# A helical minibinder against the RelE toxin

The starting design was an 89-residue minibinder that laid two helices across RelE, the toxin of a bacterial addiction module.

Target sequence: MRPQAELDIDEAYRWYEMQRDGLGDAFLQSVSDALERIKENPDGYQLIDGQKRRVLLHGFPYSLFFTIVDETVAVLGCFHASRNPTVWKKRR

Starting binder: SEREEELRYAESEIEAWRETIEDLEQGFRNLQANFREVQRRLRAGEGSPRELRRELRQLRRVLRRQREQIADSRRYLREHIEERRRLRQ

In silico complex, binder last:
């Protein structure tokens, strides 16, 4: 997981915890579940920019953005689904 | 108050899920257009038939998953709309 992706996830976690106790933990579980889905079939997710792909989190309007390097999944970011593409397209 | 905070959260989620669905639906239309273009090339004999058929199989898988994500997103939207209604009682 790239450091900036970890920061994205931590920011979302804190925001959801401010909305309701336990929503942040549910958000983290949804991230964990999405990572398992990526590992099972990384080529089954939409290409959005050359080699970058995205997967929608279950239950939260956020997506993980990732790429595949030598059979390894590299998570580049975690953004609200309607976020400006410029923000996540700059991630490497 | 707690109820007002819960209502603001529900309304924020409704807006977010509507935006998410619009984005997913646009992405689905773009994938369909790509699928049709690959089909056209295969029928026209342009390029490698083996590679084009492999692309179609991959695009079918991606389209299926995108459709599933849209369906899930619509379900989440409906749940938040129902919650907003309950909170407004």
């Amino acid at each position: 997981m790239r450091p900036q992706a970890e920061l994205d996830i931590d920011e979302a976690y804190r925001w959801y915890e401010m909305q309701r106790d336990g929503l942040g933990d549910a958000f983290l579980q949804s991230v964990s579940d999405a990572l398992e889905r990526i590992k099972e079939n990384p080529d089954g997710y939409q290409l959005i920019d050359g080699q970058k792909r995205r997967v929608l989190l279950h239950g939260f309007p956020y997506s993980l953005f990732f790429t595949i390097v030598d059979e390894t999944v590299a998570v580049l970011g975690c953004f609200h689904a309607s976020r400006n593409p410029t923000v996540w397209k700059k991630r490497r | 108050s707690e109820r007002e905070e819960e209502l603001r959260y529900a309304e924020s989620e409704i807006e977010a899920w509507r935006e998410t669905i619009e984005d997913l639906e646009q992405g689905f239309r773009n994938l369909q257009a790509n699928f049709r273009e690959v089909q056209r090339r295969l029928r026209a004999g342009e390029g490698s038939p083996r590679e084009l058929r492999r692309e179609l199989r991959q695009l079918r898988r991606v389209l299926r998953r995108q459709r599933e994500q849209i369906a899930d997103s619509r379900r989440y939207l409906r749940e938040h709309i129902e919650e907003r209604r309950r909170l407004r009682q």

The structures and binding effects described here are a model's predictions, presumably reasonable, but not measurements.

The binder's first helix ran from Y9, against a target helix, past A16 and W17 at the loop around target P61, to a salt bridge between D23 and target R54. Its second helix followed target D43 through Q46, then reached target L56, H58 and G59.

## The surface around target L56 and P61

Trial 1 introduced T20→M into the starting design, and predicted binding improved. Threonine had rested on target L56 and A81; methionine kept both and also reached P61 and Y62. Its longer, flexible, nonpolar side chain probably filled this largely hydrophobic patch more completely. M20 was carried forward.

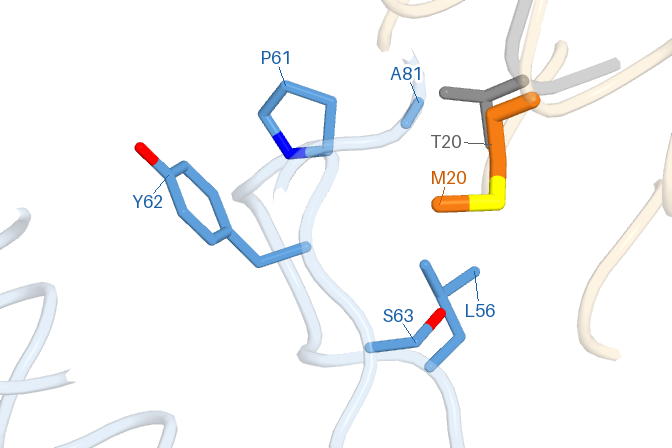
T20→M beside target L56, P61, Y62 and A81, with the old side chain gray, the new one orange and target residues blue. In every panel, a dashed line is a polar contact in that particular model; only those that persist from model to model count as bonds in the text.

In trial 2, E6→R with E13→R probably left the binder holding RelE far less tightly. E6 had only grazed target R20, while E13 lay against target P61. The variant could not be placed reliably, so contacts cannot explain the loss, although two charge reversals near a target arginine may have been unfavorable.

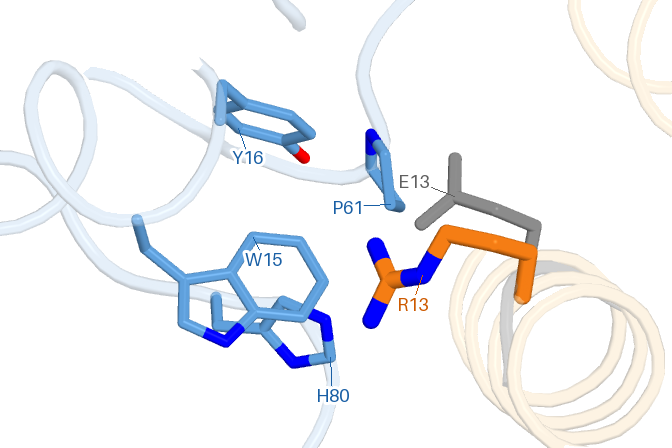
E13→R laid onto the earlier design's pose, near target W15, Y16, P61 and H80.

Trial 3, Y9→F with E13→L, appeared to compromise predicted binding severely. Y9 had nestled among target W15, Y16, Q19 and L23, with E13 nearby on target P61. Both mutations removed polar groups, but with no dependable model of the complex, neither could be singled out. The T20→M design remained the best so far.

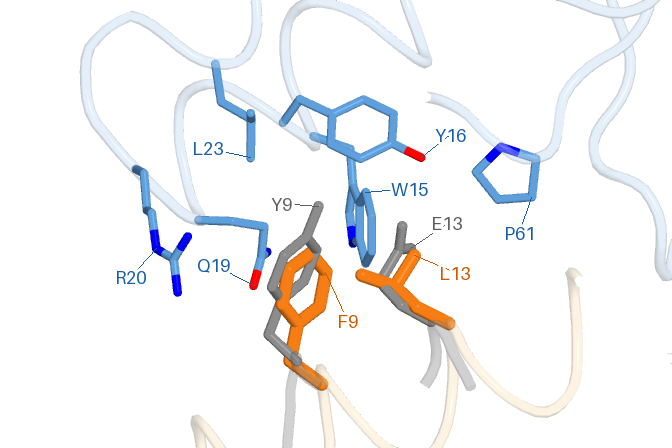
Y9→F and E13→L with target W15, Y16, Q19, L23 and P61.

## The polar edge at target G44 to Q46

For the G27→N variant of trial 4, we would expect binding on par with the best design so far. Glycine had hydrogen-bonded to target Q46 through its backbone. Asparagine also bonded to Q46, and binder L24 gained contact with target L56, without a clear net benefit.

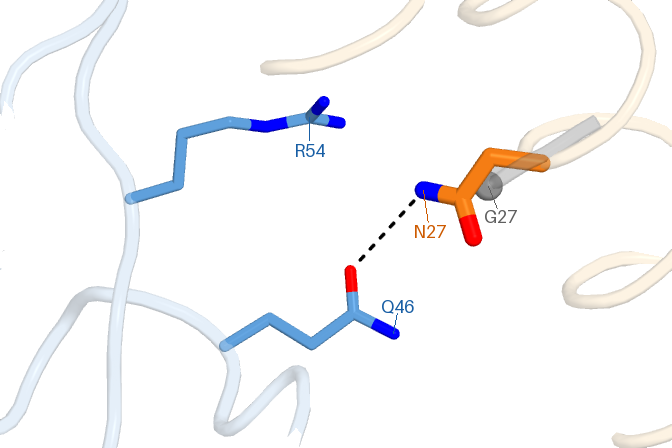
G27→N beside target Q46 and R54.

The binder with G27→Q, in trial 5, was predicted to bind about as avidly as the best design so far. Glutamine lost the backbone hydrogen bond and merely brushed target Q46 and R54, suggesting that this bond contributed little. Glycine stayed.

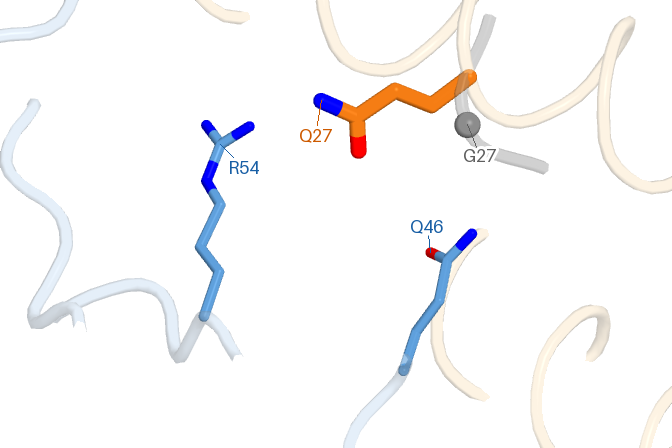
G27→Q beside target Q46 and R54.

When trial 6 put R65→S and Q69→D into the second helix, modelled binding improved. R65 had bonded to the backbone of target G44 and leaned on Y45, whereas serine scarcely reached either. D69 still lay against target L56 but lacked glutamine's hydrogen bond to its backbone. These diminished contacts do not explain the gain. Both mutations were kept.

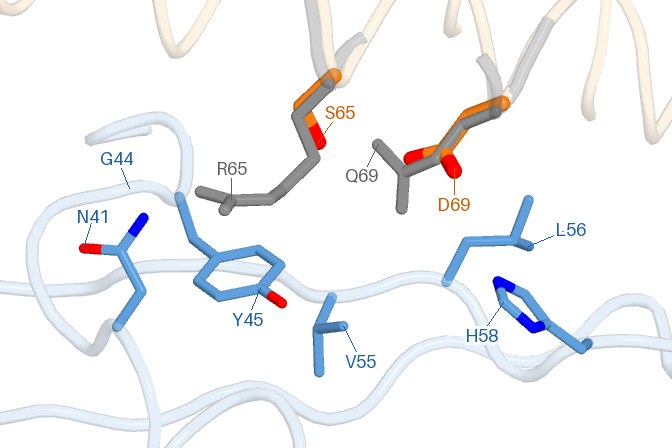
R65→S and Q69→D with target G44, Y45, L56 and H58.

## Along the first helix and across to the second

In trial 7, Y9→F, A16→V and D23→L probably left binding much weaker. F9 retained all of tyrosine's partners. V16 added target H80 to alanine's contact with P61, while L23 gave up the salt bridge to target R54 and hardly reached A81. Elsewhere, binder E13, W17 and E19 lost their respective contacts with target P61, L56 and S82. Extra bulk at position 16 may have displaced the helix, though the missing salt bridge could also be responsible.

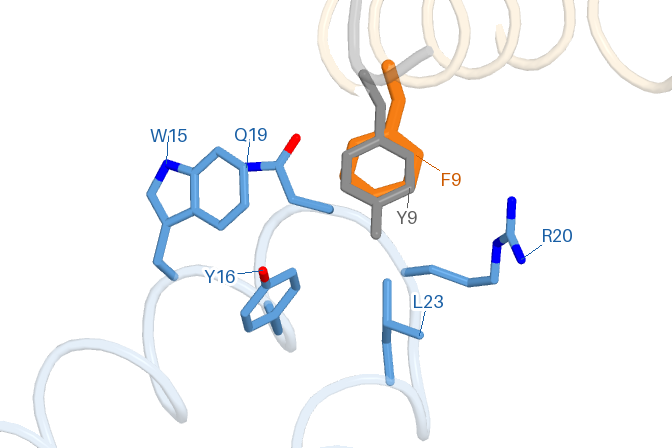
Y9→F among target W15, Y16, Q19 and L23.

Trial 8 combined E13→V, E19→N and V62→L, which appeared to damage predicted binding badly. Previously, E13 had touched target P61, E19 had hydrogen-bonded to target S82, and V62 had sat against target G44 and Q46. No trustworthy pose emerged. Valine and asparagine both favor helices less than glutamate does, which offers one possible reason.

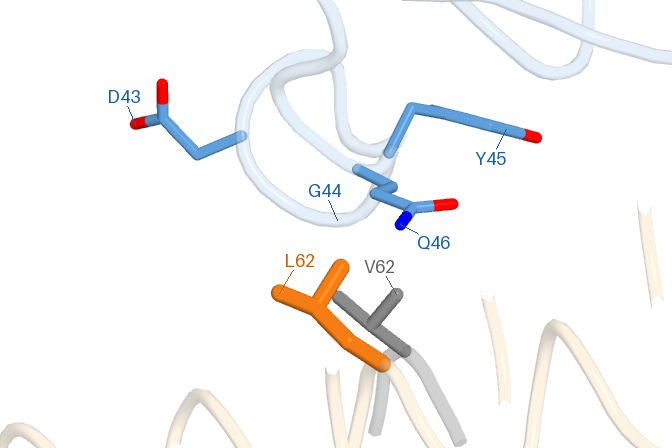
V62→L beside target D43, G44, Y45 and Q46.

For E13→L with Q66→H, in trial 9, we would expect far weaker binding than for the best design so far. The model could not settle on a bound arrangement. Because Q66 had only skimmed target Q46 in the parent design, suspicion fell on replacing E13 beside target P61, though that change was not isolated. The trial 6 design stood.

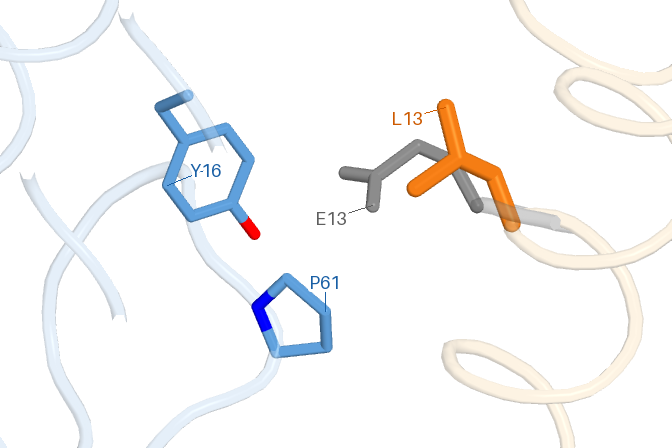
E13→L near target Y16 and P61.

## Target R54 and Y45

The binder with D23→Q and S65→R, in trial 10, was expected to bind more avidly than the best design so far. Q23 exchanged the salt bridge for a hydrogen bond to target R54 and added another to the backbone of A81. The restored R65 bonded to the backbone of target G44, and both rested on and bonded to Y45. Glutamine's amide can donate and accept hydrogen bonds, which plausibly suited its two partners. Either mutation could have supplied the gain, and both were carried forward.

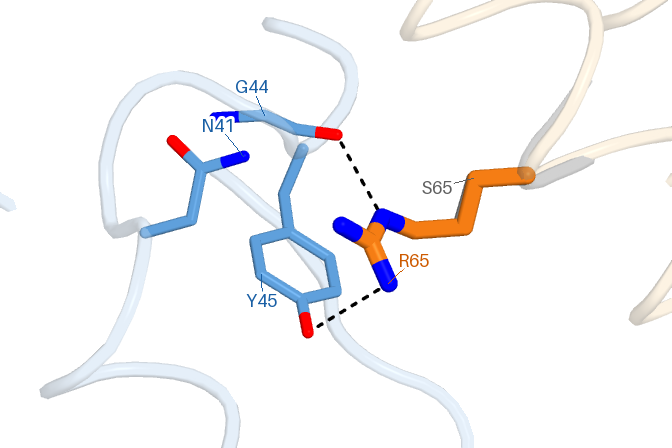
S65→R beside target N41, G44 and Y45.

When Q23→E and D69→H were introduced in trial 11, predicted binding fell sharply, leaving no reliable pose. Glutamate has glutamine's reach but cannot donate a hydrogen bond to a backbone carbonyl, so the link to target A81 may have suffered. Histidine might equally have fitted poorly where D69 met target L56.

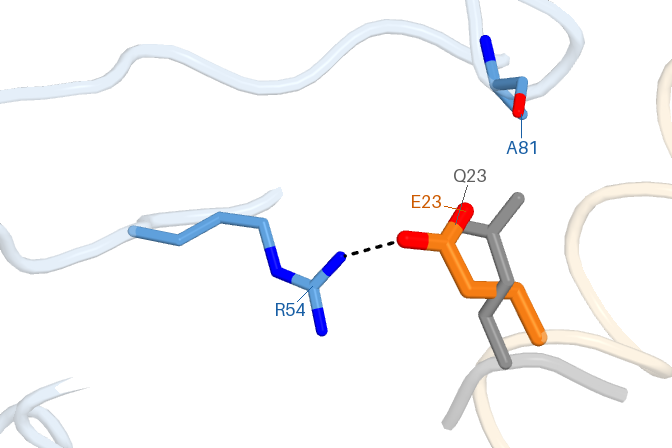
Q23→E with target R54 and A81.

## The flanks and the loops at target P61 and H80

In trial 12, S12→T, L31→T and Y76→F probably left binding about as tight as before. T12 made fuller contact with target W15, and T31 replaced leucine's packing against target Q46 with a hydrogen bond. F76 stayed on target H58 and G59 but lost tyrosine's bond to the G59 backbone. Binder Q58 gained contact with target D43, while binder W17 left target L56. Gains and losses may have cancelled, and the variant was not kept.

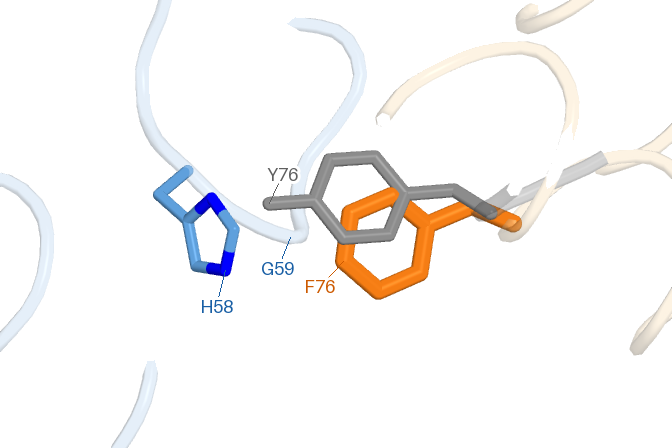
Y76→F against target H58 and G59.

Trial 13, A16→I with Q23→D, appeared to weaken modelled binding greatly. Isoleucine reached target H80 as well as P61, while aspartate lost glutamine's hydrogen bonds and found no stable partner. Binder E13, W17 and E19 lost the same contacts as in trial 7, again suggesting that a larger residue at position 16 pushed the helix out of place.

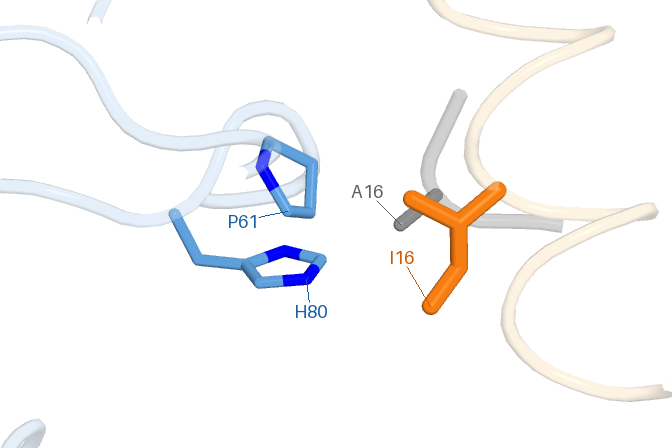
A16→I with target P61 and H80.

For the A16→L and L31→F variant of trial 14, we would expect much weaker binding than for the best design so far. Both mutations added bulk, where alanine had met target P61 and leucine had met target Q46. Crowding was plausible, but the placement was too uncertain to show it.

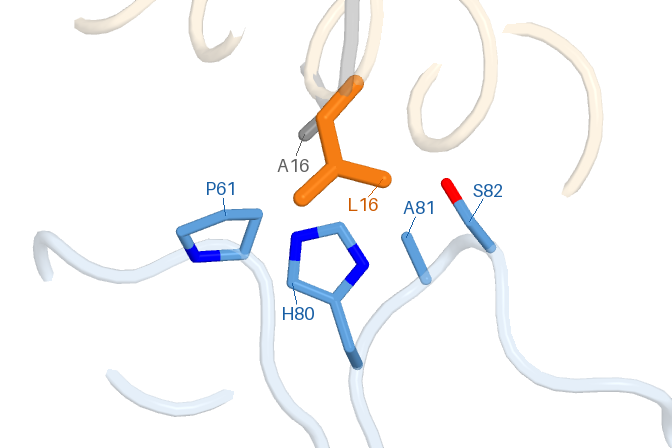
A16→L laid onto the earlier design's pose, near target P61, H80, A81 and S82.

## The rim near target N41 and Q46

The binder with N30→D, L31→T and R61→T, in trial 15, was predicted to bind more avidly than the best design so far. N30 and R61 had lacked lasting contacts. Now D30 grazed target Q46 and T61 grazed target N41 and G44, while T31 touched Q46 more lightly than leucine had. Such faint contacts do not account for the improvement, although the binder's more negative charge may have helped. All three mutations were retained.

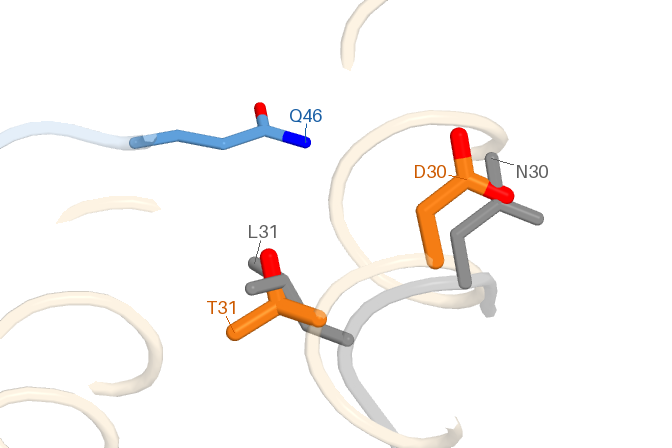
L31→T and N30→D near target Q46.

## From target W15 to S82

When trial 16 introduced S12→R, A16→L and G27→K, computed binding weakened greatly. Serine had only brushed target W15; R12 lay against it and bonded to target Y62, and binder E13 gained a bond to target Y16. L16 spread from target P61 onto H80 and S82, while binder E19 lost its bond to S82. K27 traded glycine's backbone bond for glancing contacts with target Q46, I48 and R54. The new hydrogen bonds apparently could not offset the disruption.

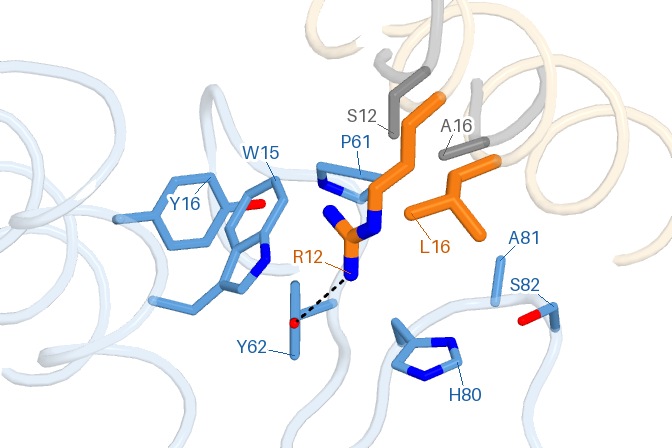
A16→L and S12→R with target W15, P61, Y62, H80 and S82.

In trial 17, E13→Y with A16→T probably loosened binding greatly. Y13 left target P61 and only skimmed W15 and Y16, while T16 contacted target H80 in addition to P61. Binder Y9 lost its packing against target W15, Y16 and Q19, suggesting that this end of the helix had been unseated.

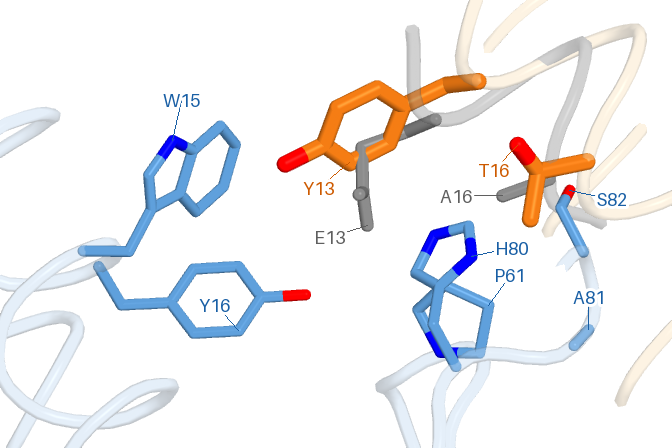
A16→T and E13→Y with target W15, Y16, P61 and H80.

Trial 18, W17→L with T31→N, appeared to compromise predicted binding heavily and gave no credible pose. W17 had spanned target L56, G59, F60 and P61, whereas T31 hardly met target Q46. Leucine cannot cover as much surface as an indole ring, making it the likelier cause.

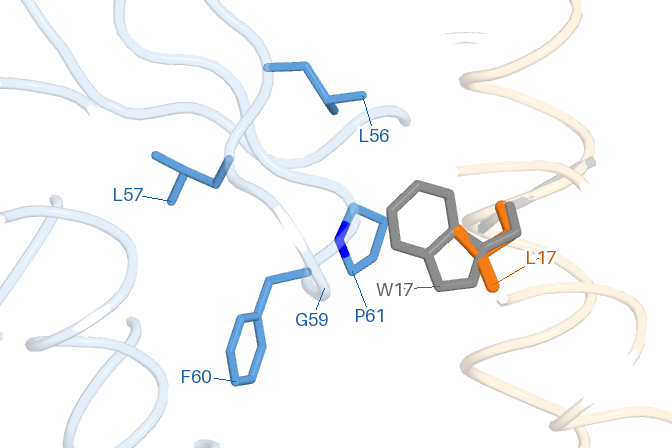
W17→L laid onto the earlier design's pose, with target L56, G59, F60 and P61.

For S12→N with E19→Q, in trial 19, we would expect binding comparable to that of the best design so far. N12 lost serine's faint contact with target W15, and binder Q19 stayed against target S82 without glutamate's hydrogen bond. That bond therefore seemed dispensable, and its loss in earlier variants may have been a symptom of displacement. Neither mutation was kept.

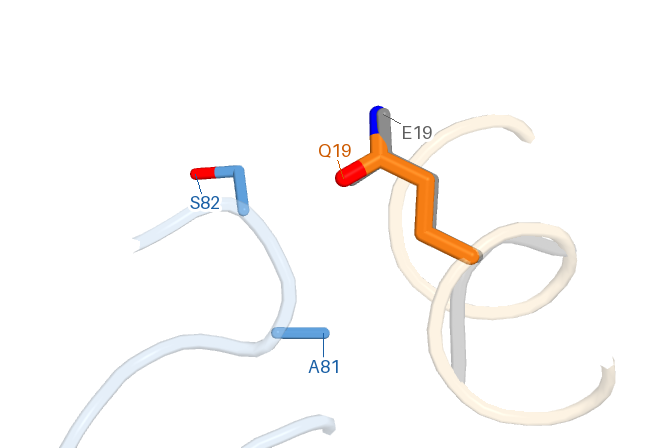
E19→Q beside target A81 and S82.

## The whole interface

The best design overall came from trial 15, with a confidently modelled interface and far better predicted binding than the start. It carried T20→M, D23→Q, N30→D, L31→T, R61→T and Q69→D.

Final binder: SEREEELRYAESEIEAWREMIEQLEQGFRDTQANFREVQRRLRAGEGSPRELRRELRQLRTVLRRQREDIADSRRYLREHIEERRRLRQ

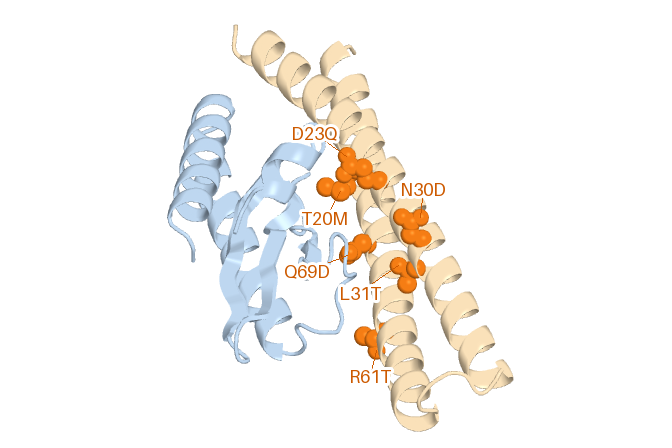
The final complex, with RelE pale blue, the binder pale orange and side chains that differ from the start as orange spheres.

The predictions favored a first helix with a hydrophobic center: a broad aromatic at 17 and a long nonpolar side chain at 20, both covering target L56 and P61. Only M20 earned its place through a single mutation. To one side, the ring of binder Y9 met the target helix; to the other, the amide of binder Q23 linked target R54 and A81. On the second helix, V62, R65 and Q66 lined target G44 to Q46, D69 met target L56, and an aromatic at 76 covered target H58 and G59. Binder positions 12, 19, 27 and 31 accepted some neutral polar substitutions.

The predictions also favored keeping glutamate at 13 and a small alanine at 16. Every variant that changed either fared far worse, though always alongside other mutations. With that same caveat, the changes to avoid are replacing E13, enlarging A16, shrinking W17 and leaving position 23 without a polar link to target R54.